# Substitutions in a nanobody against a winged helix-turn-helix regulator

The target is a winged helix-turn-helix transcriptional regulator from Acidobacteriota, possibly a single domain of the protein.

Target sequence: MSLPHAITAVKSRMRQVAWRGLAPFGISPQQYQLLMAMAEKEERCHGDLARCTWMDKPTASRILRALQERGLVRSEADPAHRRRVLFSLEPKGVALAEALLEFRRFMREGMERGLAGEERQRLRALLGSVMDNLDRMEAELSGPAPEKP

Starting nanobody, numbered sequentially along the chain: QVQLQESGGGLVQAGGSLRLSCAASGRTSRIIAMGWFRQAPGKEREFVAAINVFIDDTKYVDSVKGRFTISRDNSKNTVYLEMNSLKPEDTAVYYCGALTGFGGDIFDPEDYAYWGQGTQVTVSS

The two are predicted to dock like this:
Amino acid sequence: MSLPHAITAVKSRMRQVAWRGLAPFGISPQQYQLLMAMAEKEERCHGDLARCTWMDKPTASRILRALQERGLVRSEADPAHRRRVLFSLEPKGVALAEALLEFRRFMREGMERGLAGEERQRLRALLGSVMDNLDRMEAELSGPAPEKP
Amino acid sequence: QVQLQESGGGLVQAGGSLRLSCAASGRTSRIIAMGWFRQAPGKEREFVAAINVFIDDTKYVDSVKGRFTISRDNSKNTVYLEMNSLKPEDTAVYYCGALTGFGGDIFDPEDYAYWGQGTQVTVSS
Repeated sequence: MSLPHAITAVKSRMRQVAWRGLAPFGISPQQYQLLMAMAEKEERCHGDLARCTWMDKPTASRILRALQERGLVRSEADPAHRRRVLFSLEPKGVALAEALLEFRRFMREGMERGLAGEERQRLRALLGSVMDNLDRMEAELSGPAPEKP
Repeated sequence: QVQLQESGGGLVQAGGSLRLSCAASGRTSRIIAMGWFRQAPGKEREFVAAINVFIDDTKYVDSVKGRFTISRDNSKNTVYLEMNSLKPEDTAVYYCGALTGFGGDIFDPEDYAYWGQGTQVTVSS
């Protein structure tokens, strides 16, 4: 199995396990991801939340709106940047996020089972290198034509 | 430990109404969903309705849709089942269950870890 295929398979399986685990909570894995991002930092602009959850901005906007309609998050204008909107958890959202921290621990511990700290750190570093290579590939696809000798 | 106590059962004529209550106590922070199930004599316990304690998402068995309503109070420790337009076939012992496990199926009584003692509902024709 090639490295790109293995990464894709792991990501897909993580999503499948999260869908099953979150079923009684009545939320999606993407809602869970945004709630966890907000729980770590209470005030975040739309762009930061999309970035740290690896969502495109339209998807993040749709999910944040759904959470807002459920009374889990609120939005307000950024006092430092008037064109930005900041999101934070409502009290109902705080209660849900606290319960979801236990689910997050369940996911992390289950996935890391049998991996020593050294192995976990190495895996993170290797995935970081793959991310750097993807950044370089994207730049190459957008860059000027190669110089002629 | 979670303890559940049902109340509000009784005898009612067909077409009548009852309101069941289920009060939860103990380690209620572990509860993800609460459900109502019923058991007629000689039958297995069957799903009636359930509510998620965080977003108030509700599910009902088809035979009670439009007649029964599950709800929660602001304390999040008590759920209610408003039963309207009652029929003789609704006669059963009604049990309140609490679901605490990740991945639990709200429709499956075997996935509920905690149960009340039950309350009898009898609908006479």

All structures and binding changes here come from a computational model, and none has been measured.

1. The first candidate puts I32M in CDR1 and G101D and G104Y in CDR3, and is predicted to be a far weaker binder than the template (the best design so far, here the starting nanobody). In the template, the binder's Ile32 rests against Pro24 and Phe25 in a target helix, while both glycines only graze Pro24. The candidate cannot be placed reliably on the target, and with three substitutions at once we cannot say which is responsible.

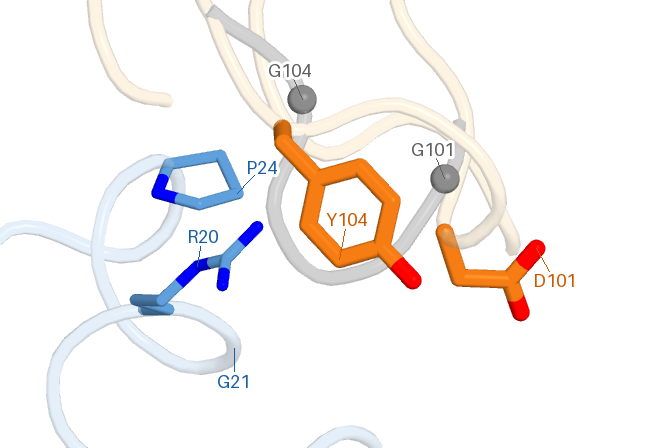
G104Y and G101D, laid onto the template's pose near the target's Arg20, Gly21 and Pro24, with old side chains in gray, new ones in orange and target residues in blue. Each close-up shows one of several predicted models, with close polar atoms joined by dashes; the text goes by what most predictions agree on, which may be fewer bonds.

2. The variant with G104Y alone should bind the target much less tightly than the template. The binder's Gly104 makes only marginal contact with the target's Pro24, yet a tyrosine here leaves the model without a dependable complex. Perhaps the ring has no room, or the loop needs a backbone conformation that glycine adopts most easily. This substitution could by itself account for the first candidate's result.

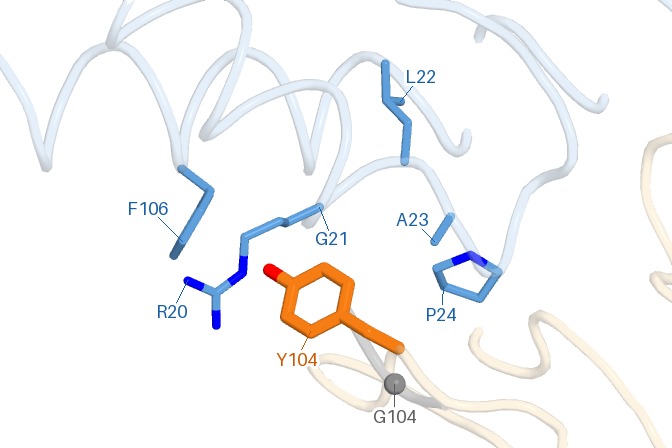
G104Y, laid onto the template's pose beside target residues Arg20 to Pro24 and Phe106.

3. With F54L in CDR2, the binder likely ranks far below the template. The binder's Phe54 lies against the target's Phe25, Ala95, Leu96 and Ala99, a hydrophobic patch made entirely of helical residues. Leucine is hydrophobic too, but it is smaller and lacks a flat face, so it probably covers the patch less well. No trustworthy binding mode emerges to show how it would sit.

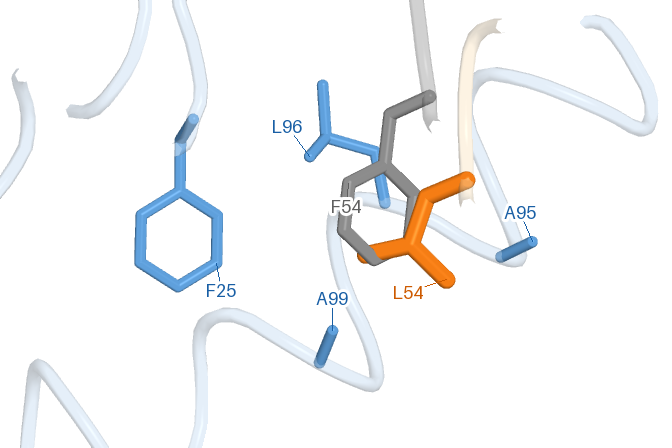
F54L with the target's Phe25, Ala95, Leu96 and Ala99.

4. Per the model, binding after I32G moves sharply downward relative to the template. Glycine removes the binder side chain that leans on the target's Pro24 and Phe25, and the position of the nanobody becomes uncertain. The simplest reading is that these two rings need a nonpolar partner here, although extra flexibility in CDR1 may also cost something.

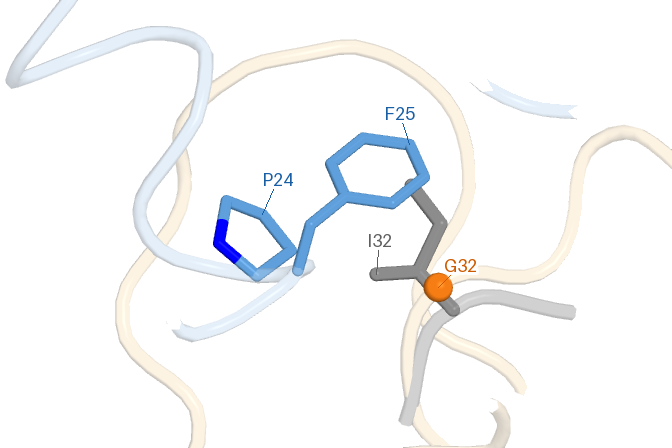
I32G next to the target's Pro24 and Phe25.

5. According to the prediction, the G101Y variant binds the target worse than the template. Like the glycine it replaces, the binder's Tyr101 just brushes the target's Pro24. The ring adds bulk to CDR3 without finding a new partner, but the contacts do not explain the decline.

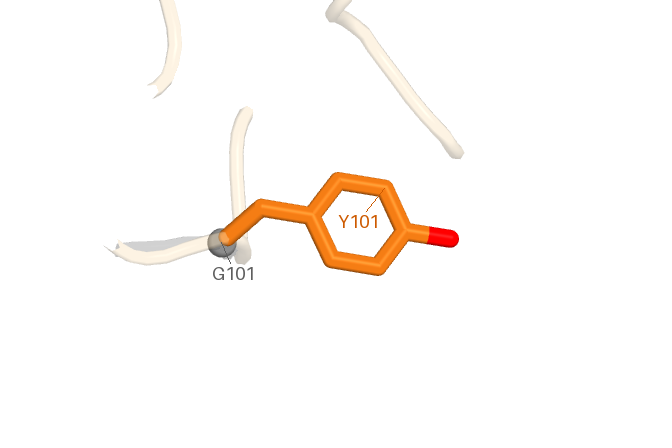
G101Y, with no target residue close enough to be drawn.

6. The short version for I32V, N52Y and G104Y together: likely much worse binding. In the template, the binder's Asn52 in CDR2 hydrogen-bonds to the backbone of the target's Pro24 and Phe25 and also lies against Phe25. The candidate replaces that small amide with a ring, trims the side chain at binder position 32, and has no convincing docked structure. Because G104Y is so damaging alone, we learn little about the other two substitutions.

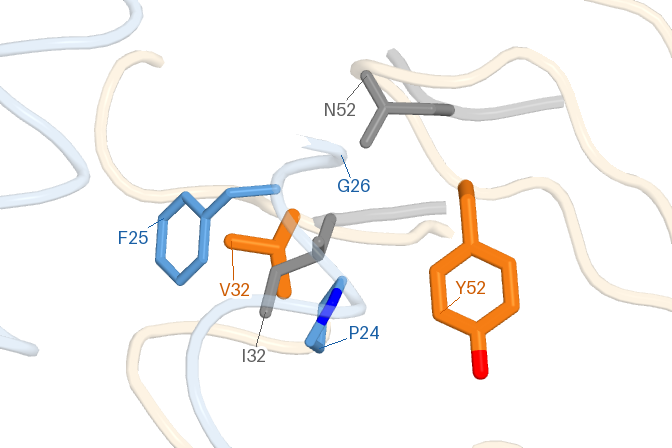
I32V and N52Y near the target's Pro24, Phe25 and Gly26.

7. Combining I32Y, I55T and G103S gives what is predicted to be a far weaker binder than the template. The binder's Ile55 in CDR2 ordinarily touches Gly26 and Leu72, both target loop residues, and its Gly103 in CDR3 makes a main-chain hydrogen bond with the main chain of the target's Gly21. Each substitution introduces a hydroxyl at a position in contact with the target. The model cannot settle on a complex, and the effects cannot be separated.

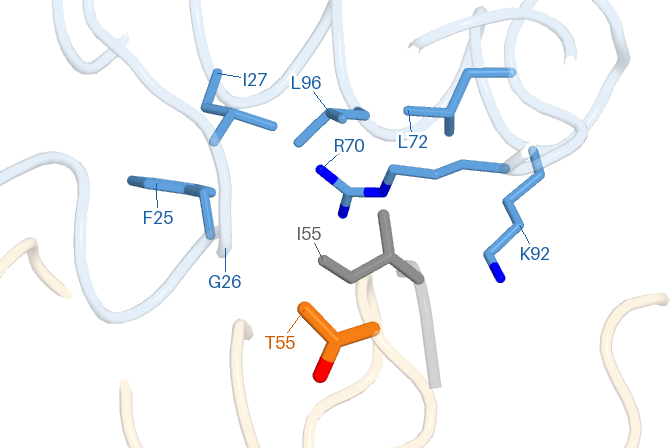
I55T among the target's Phe25, Gly26, Ile27, Arg70, Leu72, Lys92 and Leu96.

8. The G101R variant should bind the target more tightly than the template. The binder's Arg101 still only skims the target's Pro24, so the contacts do not account for the gain. A flexible, charged side chain may suit this peripheral position better than glycine or tyrosine does, but that is conjecture. This candidate becomes the template.

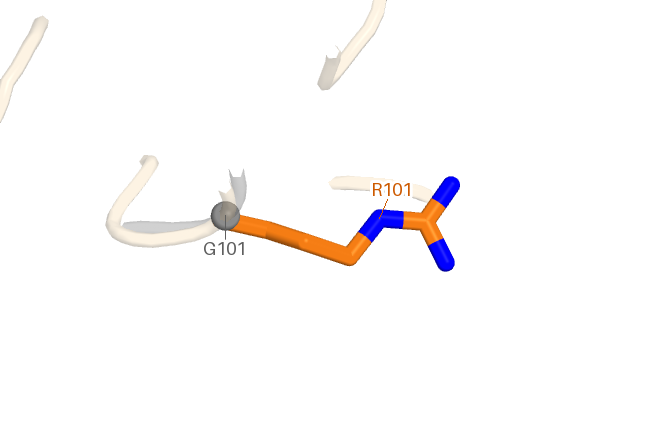
G101R, with no target residue within drawing range.

9. With R101L, F102N and G104F, all in CDR3, the binder likely ranks far below the new template. The binder's Phe102 normally nestles against the target's Phe25, Glu102, Phe103 and Phe106, a largely aromatic surface that a small polar asparagine would be expected to match poorly. However, the candidate also gives up Arg101 and again puts a ring at binder position 104. It yields no reliable complex, and any of the three could contribute.

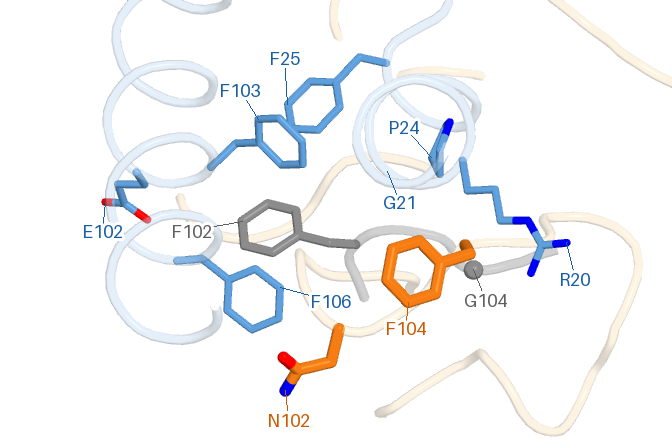
F102N and G104F with the target's Arg20, Gly21, Pro24, Phe25, Glu102, Phe103 and Phe106.

10. Per the model, N52D sends binding steeply downward relative to the template. Aspartate has almost the same shape as the binder's Asn52, yet the model no longer docks the nanobody with any certainty. The amide probably donates hydrogen bonds to the backbone carbonyls of the target's Pro24 and Phe25. A carboxylate cannot do that, and would instead bring negative charge up to those oxygens.

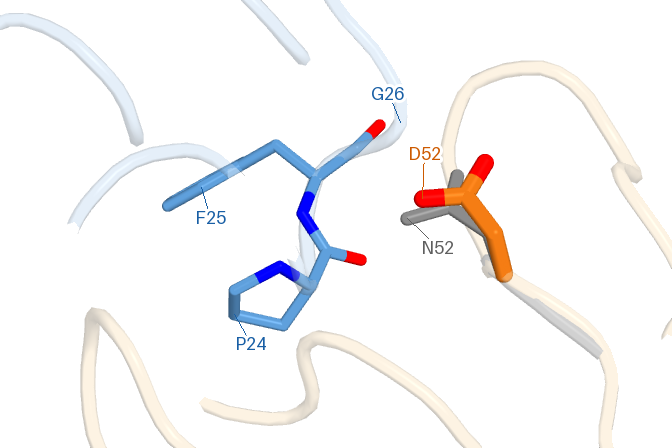
N52D, laid onto the template's pose by the target's Pro24, Phe25 and Gly26.

11. According to the prediction, the G103W variant binds the target far worse than the template. The backbone hydrogen bond between the binder's Gly103 and the target's Gly21 brings the two main chains close together, presumably leaving little space for an indole. With tryptophan here, no credible arrangement of the two proteins is found.

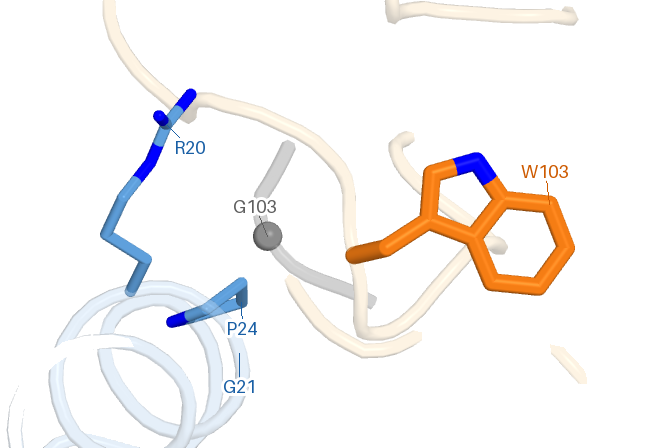
G103W beside the target's Arg20, Gly21 and Pro24.

12. The short version for F54L, now on the template carrying Arg101: likely worse binding. This time there is a complex to inspect. The binder's Leu54 keeps contact with the target's Phe25 and Leu96 but no longer reaches Ala95 or Ala99. Its neighbor Ile55 picks up a contact with Leu96, apparently too little to compensate. This supports the idea that a ring is needed to span the patch.

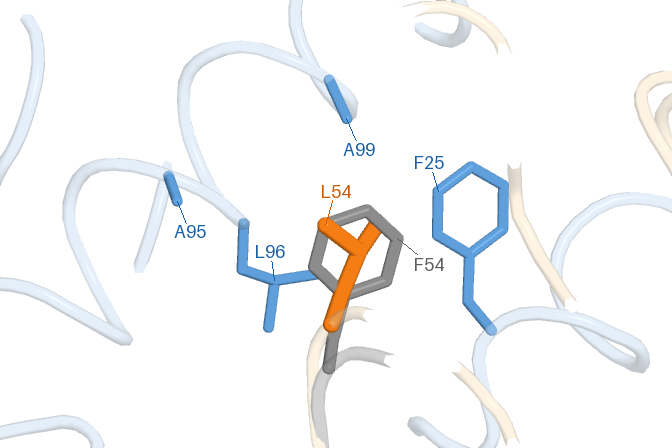
F54L against the target's Phe25, Ala95, Leu96 and Ala99.

13. As a variant of the template, N52Q is predicted to be a stronger binder. The binder's Gln52 hydrogen-bonds to the backbone of the target's Ala23 and Pro24, where asparagine engaged Pro24 and Phe25, and its packing shifts from Phe25 to Pro24. The gain comes even though the binder's Ile55 loses touch with the target's Leu72. Glutamine keeps the neutral donor that aspartate lacks, and its extra methylene may allow better geometry. The substitution is carried forward.

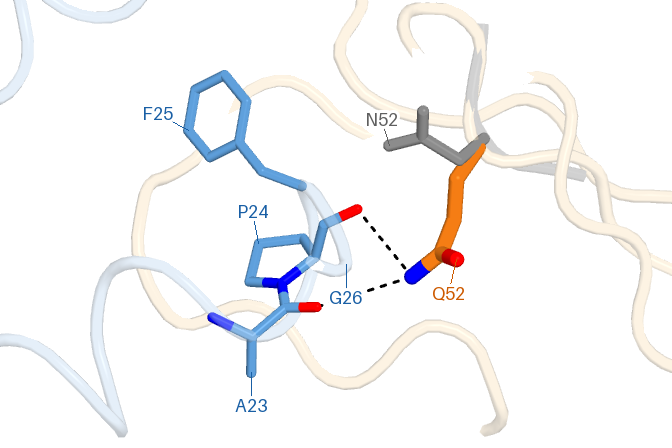
N52Q alongside the target's Ala23, Pro24, Phe25 and Gly26.

14. The variant with A33V, F54Y and I55V should bind the target more tightly than the template. In CDR1, the binder's Val33 makes real contact with the target's Pro24, which alanine scarcely reached. Tyr54 retains the phenylalanine's contacts with the target's Phe25, Ala95, Leu96 and Ala99. Val55 gives up the target's Gly26, lies against Arg70 instead, and forms a backbone hydrogen bond to Lys92. Fuller packing around the proline and the new hydrogen bond are both plausible benefits, but no single substitution can be credited. All three join the template.

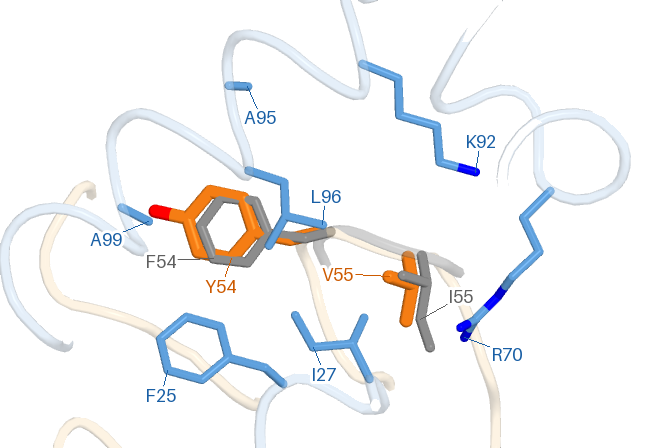
F54Y and I55V with the target's Phe25, Ile27, Arg70, Lys92, Ala95, Leu96 and Ala99.

15. With I32F, the binder likely ranks alongside the template. The binder's Phe32 meets the target's Pro24 and Phe25 just as isoleucine does. Elsewhere in the binder, Gln52 loses its hydrogen bond to the Pro24 backbone and Ile106 loses contact with that same proline, so whatever the larger ring adds may be offset nearby. The template keeps Ile32.

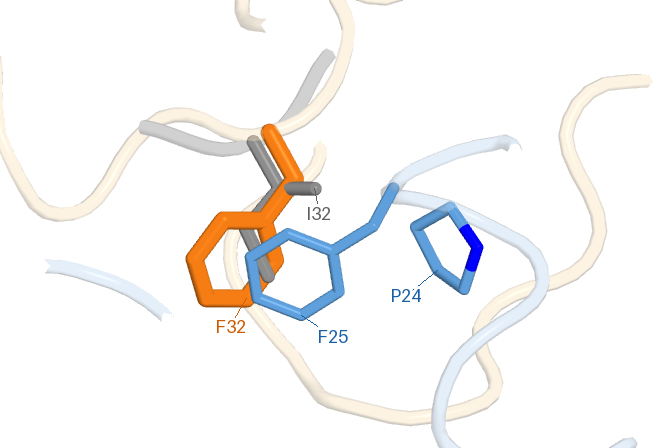
I32F beside the target's Pro24 and Phe25.

The best design overall is candidate 14, which carries A33V, N52Q, F54Y, I55V and G101R. It is predicted to bind far better than the starting nanobody, and its interface is modelled with confidence.

Final sequence: QVQLQESGGGLVQAGGSLRLSCAASGRTSRIIVMGWFRQAPGKEREFVAAIQVYVDDTKYVDSVKGRFTISRDNSKNTVYLEMNSLKPEDTAVYYCGALTRFGGDIFDPEDYAYWGQGTQVTVSS

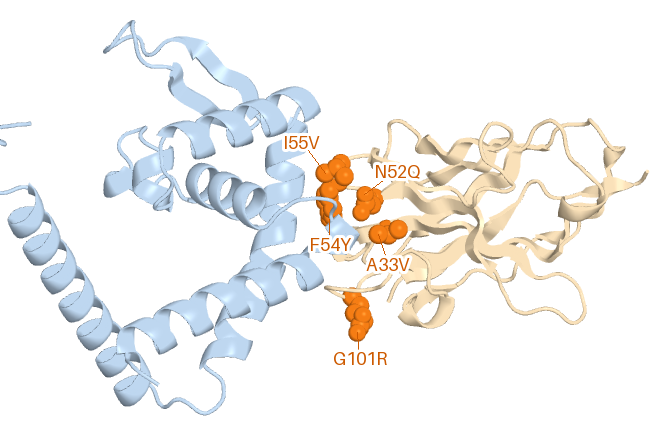
The whole final complex, with the target in pale blue, the binder in pale orange and the side chains that differ from the start as orange spheres.

The predictions favor a binder that surrounds the target's Pro24 and Phe25 with nonpolar side chains. The binder's Ile32 touches both, and its Val33, Leu99 and Ile106 close around the proline. Position 32 appears to need hydrophobic bulk, with isoleucine and phenylalanine doing about equally well. Aromatic rings cover the adjoining surfaces: phenylalanine or tyrosine at binder position 54 spans the target's Phe25, Ala95, Leu96 and Ala99, while the binder's Phe102 meets the target's Gly21, Phe25, Glu102, Phe103 and Phe106. That last position is never varied alone.

For polar contacts, the model prefers a neutral amide at binder position 52, glutamine over asparagine, to engage the target's backbone around Pro24. It also favors keeping the binder's Gly103, bonded to the target's Gly21, and its neighbor Gly104. The binder's Val55 contacts the target's Arg70 and Lys92, which form salt bridges with the binder's Asp57 and Asp56 respectively, though the value of those bridges is untested. Arginine is favored at binder position 101 for reasons the contacts do not reveal.

On the binder, the predictions argue against glycine at 32, aspartate at 52, leucine at 54, tyrosine at 101, and large rings at 103 or 104.